# Side-chain swaps in a minibinder against a SnoaL-like polyketide cyclase

The target is a SnoaL-like polyketide cyclase from Halobacteria.

Target sequence: MNIEDNKALARRMQADVWNEGNVDAIDDLLAEDFVQHSPWEPSELRGRDEFKRQIRDFHAAFPDLHGTVDDIVAEGDTVANRFTMHATHRGEFMGVEPTGNEIELVGTIFARVEDGRIAERWVVDHVLGFLEQLGTVSER

Starting binder sequence: MRLSEEEREYYKELAEEVVKNPSKYSKSAVKFAKEFLEDYEKGIEPSILQYLVLELLVKQAKQ

Predicted structure:
Amino acid sequence: MNIEDNKALARRMQADVWNEGNVDAIDDLLAEDFVQHSPWEPSELRGRDEFKRQIRDFHAAFPDLHGTVDDIVAEGDTVANRFTMHATHRGEFMGVEPTGNEIELVGTIFARVEDGRIAERWVVDHVLGFLEQLGTVSER
Amino acid sequence: MRLSEEEREYYKELAEEVVKNPSKYSKSAVKFAKEFLEDYEKGIEPSILQYLVLELLVKQAKQ
């Protein structure tokens, strides 16, 4: 698998899955035994169906979610990208009622590719800043 | 990240506060806290984000 193909997988994850909410694309993008490590779930997220649920939950709360691939690099079977996501909090999320707040989430993702699909993802993003945007209307 | 037994008990108590006082919290907050407690009793380690959300929910109710 060449590095441009690996970068294309990461770009499609952002464009087709996260931005458009197209969960059907996940079957082409993720390995059947996919694993994700992130601060958003209590343990490892495993399999395509659990990831589809995550996408649907995020879009239910943030229907205008849109992110960009700000930087992307690849070497061997690893691709990594830096992202910025913008959204408006319009639905219930993790027990928090909709606030109408606009949010920005910045983070990085490392992904391991196997057989033309993403087999494993490591996500680090600014979840504390995210919660502050949901929980604070303005503390002055 | 691994929490001490004392820290885990603290967060369990936050979730119990929400469940025991449904008139102080939104229906969504109560549902979240119930699901937290169910997973907790099954031995599922909560995410750091879930811990932080519990603190936020209780703090907001105190205003």

All structures and binding outcomes here are computed predictions, and none comes from an assay.

## Binder helix 2 and the loop before it

The first variant, F32->L, is inferior to the starting design by the score. In the starting design, F32 on binder helix 2 rests against M94 and G95 in a target loop. With leucine there, the binder cannot be placed reliably on the target, so the new contacts are unknown. Leucine is still hydrophobic, which suggests that the size or flat face of the ring matters in this design.

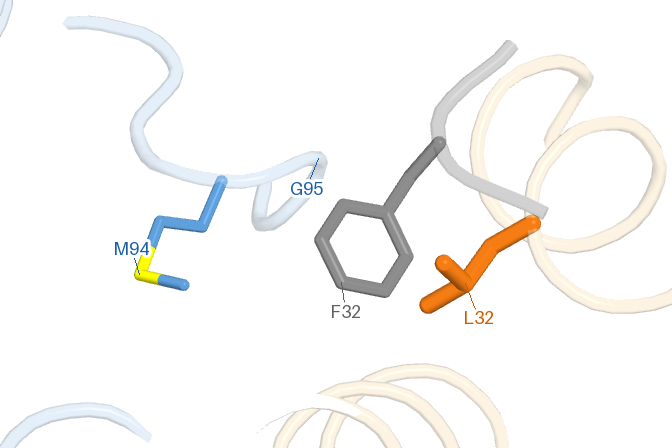
The binder swap F32->L beside target M94 and G95, with the old side chain in gray, the new one in orange and target residues in blue. In every panel, a dashed line is a polar contact in that particular model; the discussion ignores those that don't recur across predictions.

F32->K, also made from the starting design, is likewise inferior by the score. A flexible, charged side chain replaces the ring that covers target M94 and G95, and again the binder's position is uncertain. The starting interface may depend on that ring to settle against the loop. Binder F32 stays.

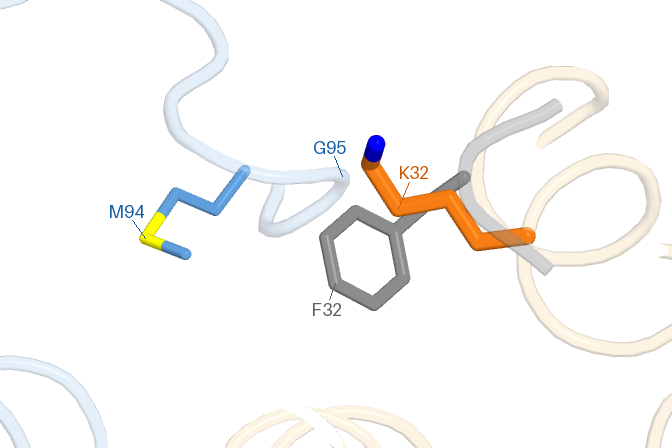
The binder swap F32->K, shown with target M94 and G95.

With S26->Y, the design is far superior by the score. Binder position 26 lies in the loop before helix 2, and both serine and tyrosine lean against target E97. The new contacts appear elsewhere: binder S28 makes a hydrogen bond to the backbone of target G95, binder S47 meets target P42, and binder L56 meets target V96.

Tyrosine offers the glutamate side chain a much broader surface than serine does. Since the gains reach well beyond the swap, a plausible reading is that the ring helps seat the whole binder. This variant becomes the best design so far, and Y26 is carried forward.

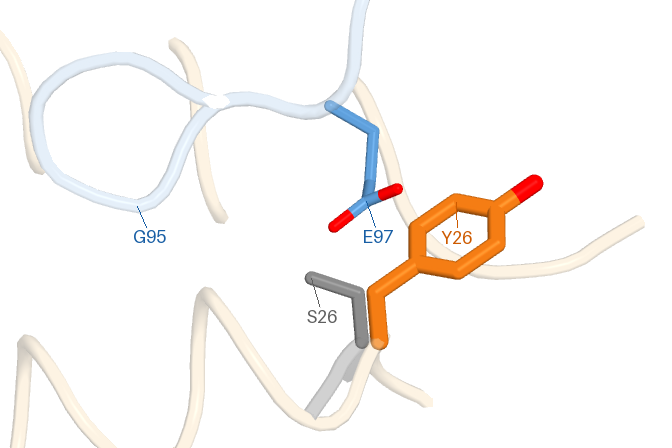
The binder swap S26->Y near target G95 and E97.

## Polar contacts around target G135 and E97

K59->R, on binder helix 3, is inferior by the score to the best design so far. The lysine donates a hydrogen bond to the backbone of target G135, whereas arginine only grazes that residue. Both are positively charged, so the difference may be geometric, with arginine's wide, flat tip fitting less well than lysine's compact one in this pose. The swap is not kept.

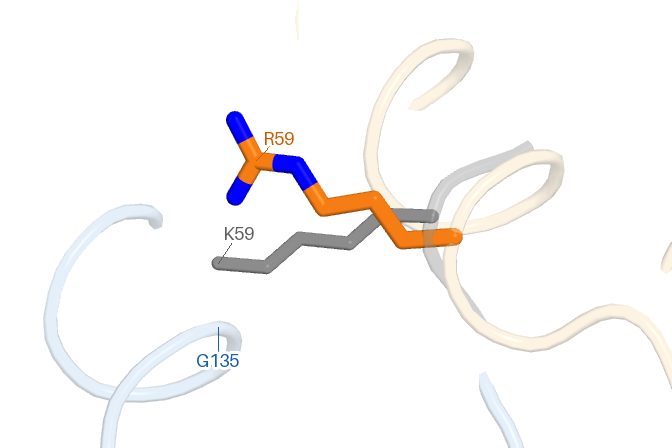
The binder swap K59->R next to target G135.

The score puts S28->R down as far inferior. Binder S28, on helix 2, nestles against target E92 and G95 and forms hydrogen bonds with target E97 and the G95 backbone. The arginine variant yields no dependable arrangement of the two proteins. A positive charge might seem a natural partner for the nearby glutamates, but serine works at very short range. Arginine probably lacks room here and cannot reproduce the hydroxyl's hydrogen bonds.

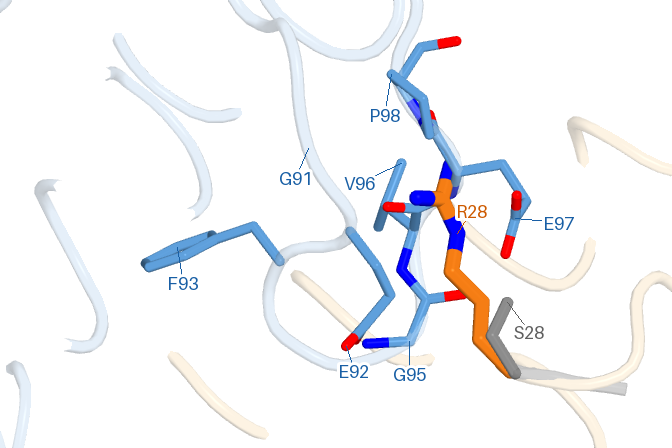
The binder swap S28->R, laid onto the earlier design's pose, with target residues including E92, G95 and E97.

Q60->W on helix 3 also proves far inferior by the score. In the best design so far, binder Q60 lies along target V96 and E97 and makes a hydrogen bond to the E97 backbone. With tryptophan, the modelled complex is too uncertain to read. The likely cost is the exchange of a slim, flexible amide for a rigid ring system that cannot meet the backbone in the same way. Binder Q60 stays.

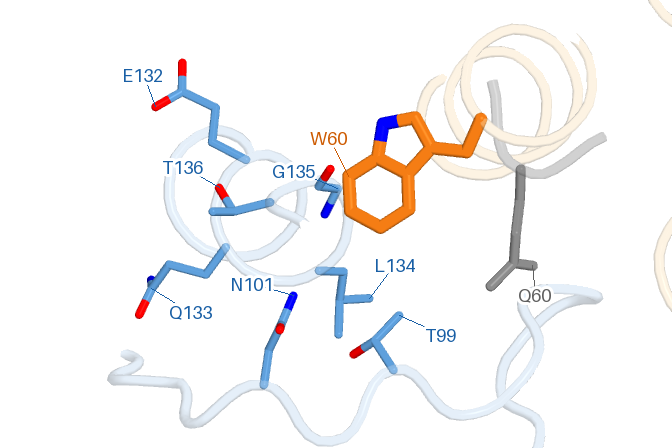
The binder swap Q60->W, laid onto the earlier design's pose, with target residues including T99, L134 and G135.

## Binder helix 3 and the hydrophobic patch

Next comes L49->I, which is superior by the score. Binder L49, near the beginning of helix 3, sits against a hydrophobic patch formed by target W40, M94 and L131. Isoleucine keeps these partners and also reaches target V127 and F130. The two side chains are the same size, but isoleucine branches closer to the backbone, so the gain seems to come from shape. The best design so far now carries Y26 and I49.

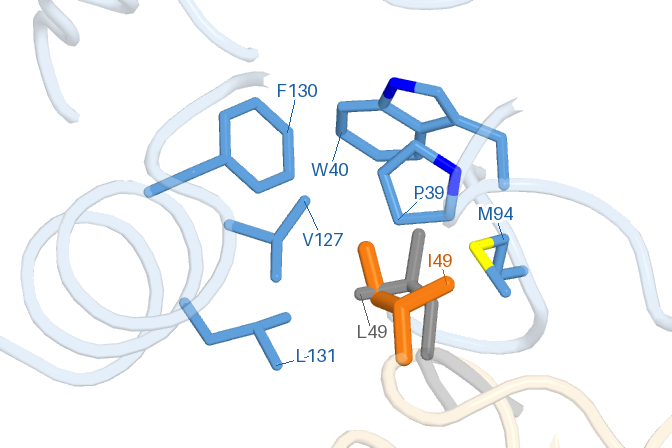
The binder swap L49->I among target P39, W40, M94, V127, F130 and L131.

The combined variant F36->L/I49->M/Q60->K is inferior by the score. Binder position 36, on helix 2, has no consistent contact with the target before or after. Binder M49 gives up target L131 but meets target P39, with a hydrogen bond between their backbones. Nearby, binder I48 also gains target P39, and binder S47 touches target W40 and bonds to its backbone.

Against these gains, binder K60 loses the hold that glutamine has on target V96 and E97. The backbone hydrogen bond between binder A29 and target G95 also goes, as does the contact of binder L56 with target V96. The losses along this target loop may outweigh the gains around P39, but no single swap can be blamed. None is kept.

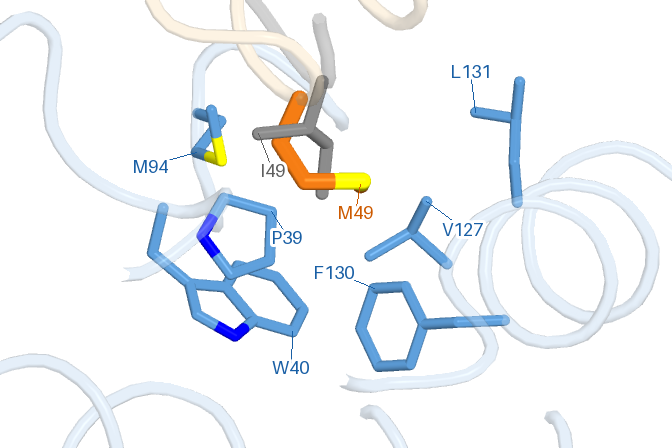
The binder swap I49->M from the combined variant, with target P39, W40, M94, V127, F130 and L131.

K59->R, now tried on the design containing I49, comes out about level by the score. As before, the hydrogen bond to the target G135 backbone gives way to a glancing contact. The same local change thus has a different outcome, and the contacts do not show why. The bond appears dispensable in this design, though the variant is not adopted.

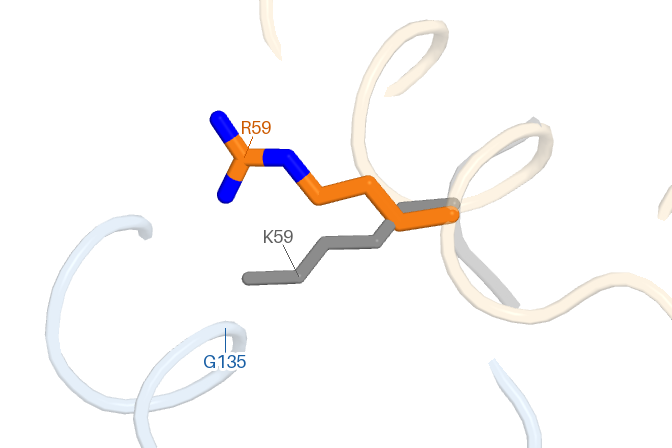
The binder swap K59->R, drawn with target G135.

I49->F gives a variant that is far inferior by the score. Phenylalanine retains all of isoleucine's partners and adds target F93. Elsewhere, however, binder A29 loses its backbone bond to target G95, binder V53 parts from target M94, and binder L56 parts from target L131. The bulky ring may prop the binder away from the surface, so that a richer local contact comes at the expense of the wider interface. Binder I49 stays.

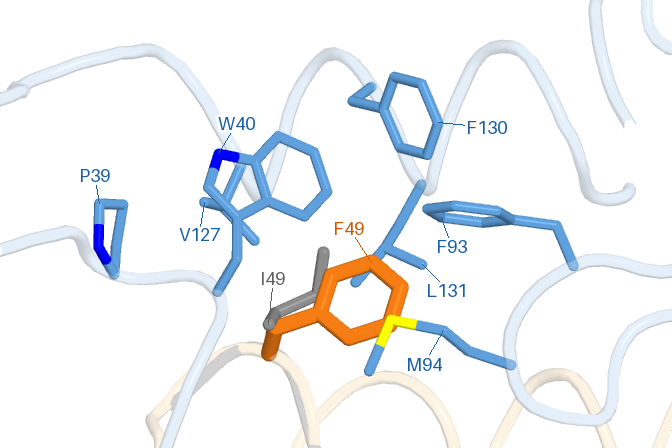
The binder swap I49->F among target residues including W40, F93, M94 and L131.

## Binder helix 2 and the loop into helix 3

F32->K, made this time with Y26 and I49 in place, is roughly equal by the score to the best design so far. Lysine lies against target M94 and G95 just as phenylalanine does, presumably through the hydrocarbon part of its chain. The same swap is inferior in the starting design, so the swaps adopted since may have made the interface less reliant on the ring. Lysine brings no clear gain, and binder F32 is retained.

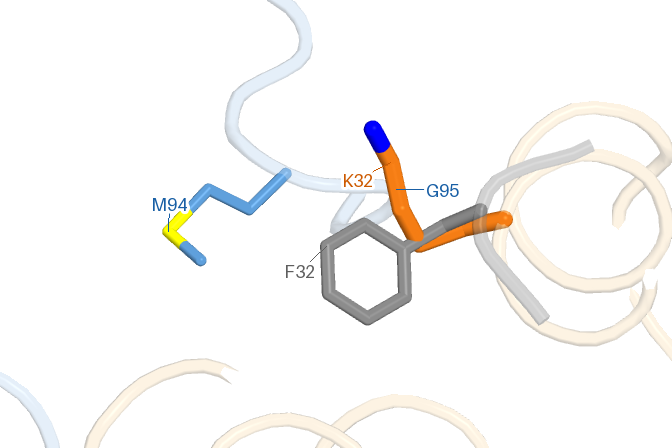
The binder swap F32->K beside target M94 and G95.

By the score, E45->W is inferior. Binder position 45 is in the loop leading into helix 3, and either side chain only brushes target P42. The contacts do not explain the result. Possibly it is costly to replace a charged surface residue with a large hydrophobic one that finds nowhere to bury itself. The swap is dropped.

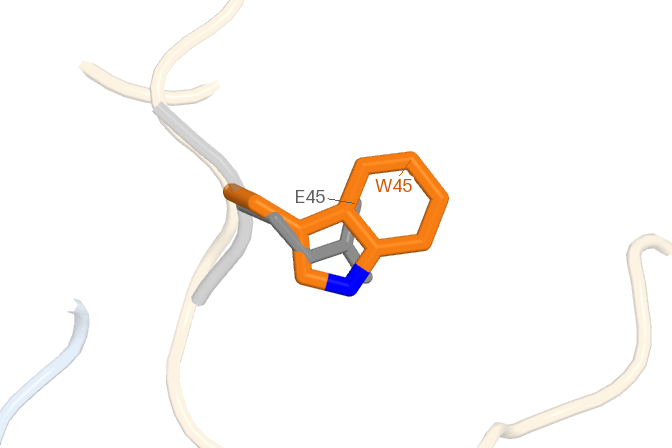
The binder swap E45->W, with no target residue near enough to be drawn.

Together, P46->Q/I49->M/Q50->G are far inferior by the score. Before the swaps, binder P46 in the loop skims target P42, binder Q50 on helix 3 skims target P42 and M94, and binder I49 occupies the hydrophobic patch. Afterwards, no trustworthy placement of the binder emerges. Removing a proline and putting glycine into a helix both tend to loosen a backbone, which could unsettle the start of helix 3. That effect cannot be separated from the methionine's, and all three swaps are discarded.

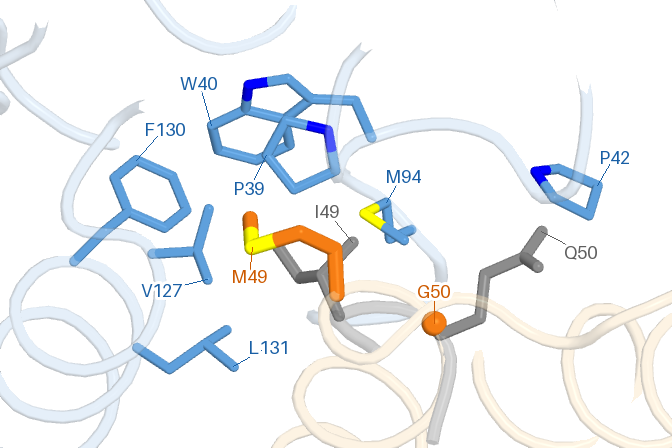
The binder swaps I49->M/Q50->G, laid onto the earlier design's pose, with target residues including W40, P42 and M94.

## The target-facing side of binder helix 3

The variant V30->I/I49->A/K59->R is superior by the score. Binder position 30, on helix 2, makes no lasting target contact as either valine or isoleucine, and binder R59 only brushes target E132 and G135 where lysine had a hydrogen bond to the G135 backbone. Binder A49 lets go of target V127, F130 and L131, keeps W40 and M94, and forms a hydrogen bond between its own backbone and that of target P39. Binder S47 now rests on target W40 and bonds to its backbone, while binder L56 gains target G135.

A small side chain at position 49 may let the start of helix 3 approach the target backbone. Similar bonds appear in F36->L/I49->M/Q60->K, but here they come without the losses along target G95 to E97. Alanine is never tested alone, so the credit belongs to the three swaps as a set, and all enter the best design so far.

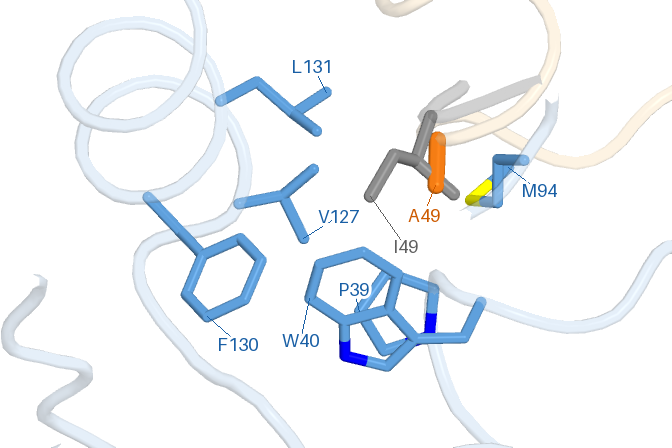
The binder swap I49->A from the combined variant, with target P39, W40, M94, V127, F130 and L131.

L57->I leaves the design about unchanged by the score. Binder L57 on helix 3 touches target G95 and V96, while isoleucine reaches only G95. The backbone bond between binder A29 and target G95 is lost too. These losses have no clear cost here, which cautions against explaining other variants by that bond alone. Binder L57 stays.

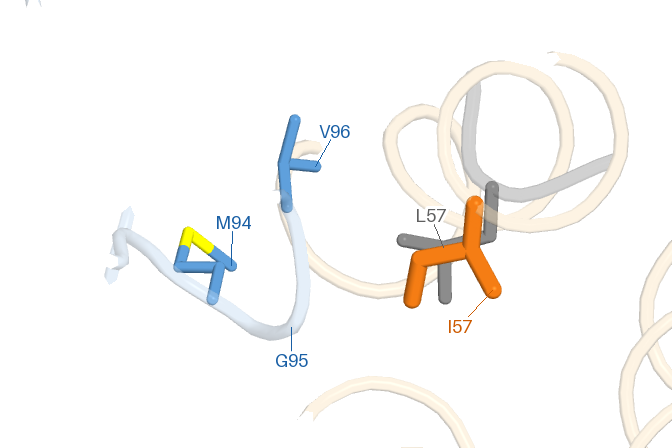
The binder swap L57->I near target M94, G95 and V96.

With A49->K, the result is far inferior by the score. Binder A49 fits against target W40 and M94, with its backbone bonded to target P39, whereas the lysine variant has no well-defined position on the target. Lysine would bring a long, charged side chain into a hydrophobic site, and both crowding and the cost of stripping water from the charge are plausible causes. The swap is not kept.

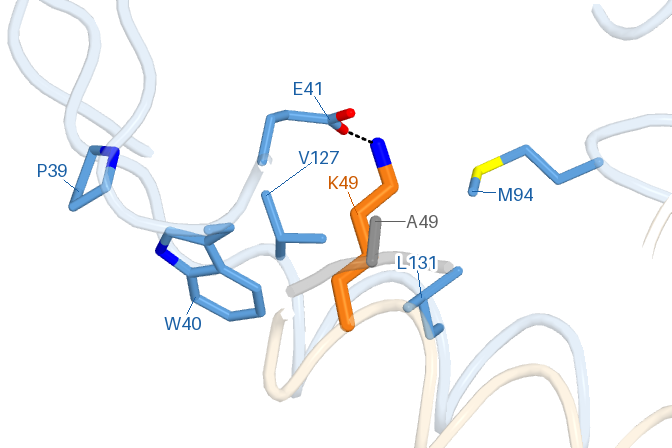
The binder swap A49->K with target P39, W40, E41, M94, V127 and L131.

## The whole interface

The best design overall differs from the start by S26->Y/V30->I/L49->A/K59->R. It is far superior to the starting design by the score, and its interface is predicted with confidence.

Final binder sequence: MRLSEEEREYYKELAEEVVKNPSKYYKSAIKFAKEFLEDYEKGIEPSIAQYLVLELLVRQAKQ

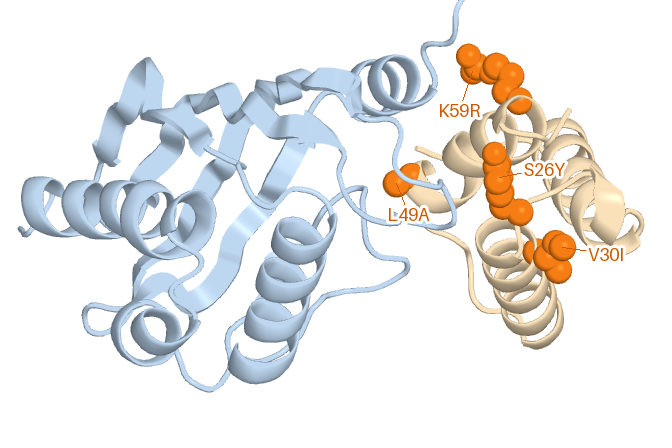
The whole final complex, with the target in pale blue, the binder in pale orange and the side chains that differ from the start as orange spheres.

The predictions favor a binder that follows the target loop from E92 to E97 closely. That means tyrosine at binder position 26 against target E97, a small hydrogen-bonding serine at 28, and glutamine at 60 reaching the target E97 backbone. Binder A29 adds a backbone bond to target G95. Phenylalanine at binder position 32 covers target M94 and is the safest of the residues tried there, although lysine is tolerated in the design with Y26 and I49.

On binder helix 3, hydrophobic L52, V53, L56 and L57 cover the surface around target M94, V96 and L131, though only position 57 is tested. Position 49 is favored as a nonpolar residue of modest size: isoleucine over leucine as a single swap, and alanine in the company of I30 and R59. In that last arrangement, binder S47 and A49 form hydrogen bonds with the target backbone at P39 and W40.

The predictions disfavor arginine at binder position 28, tryptophan at 45 or 60, phenylalanine or lysine at 49, and the combination that removes P46 and puts methionine and glycine at 49 and 50. Overall they favor side chains that let the binder lie close along both target loops and the hydrophobic patch at once, over added bulk at the center of that patch.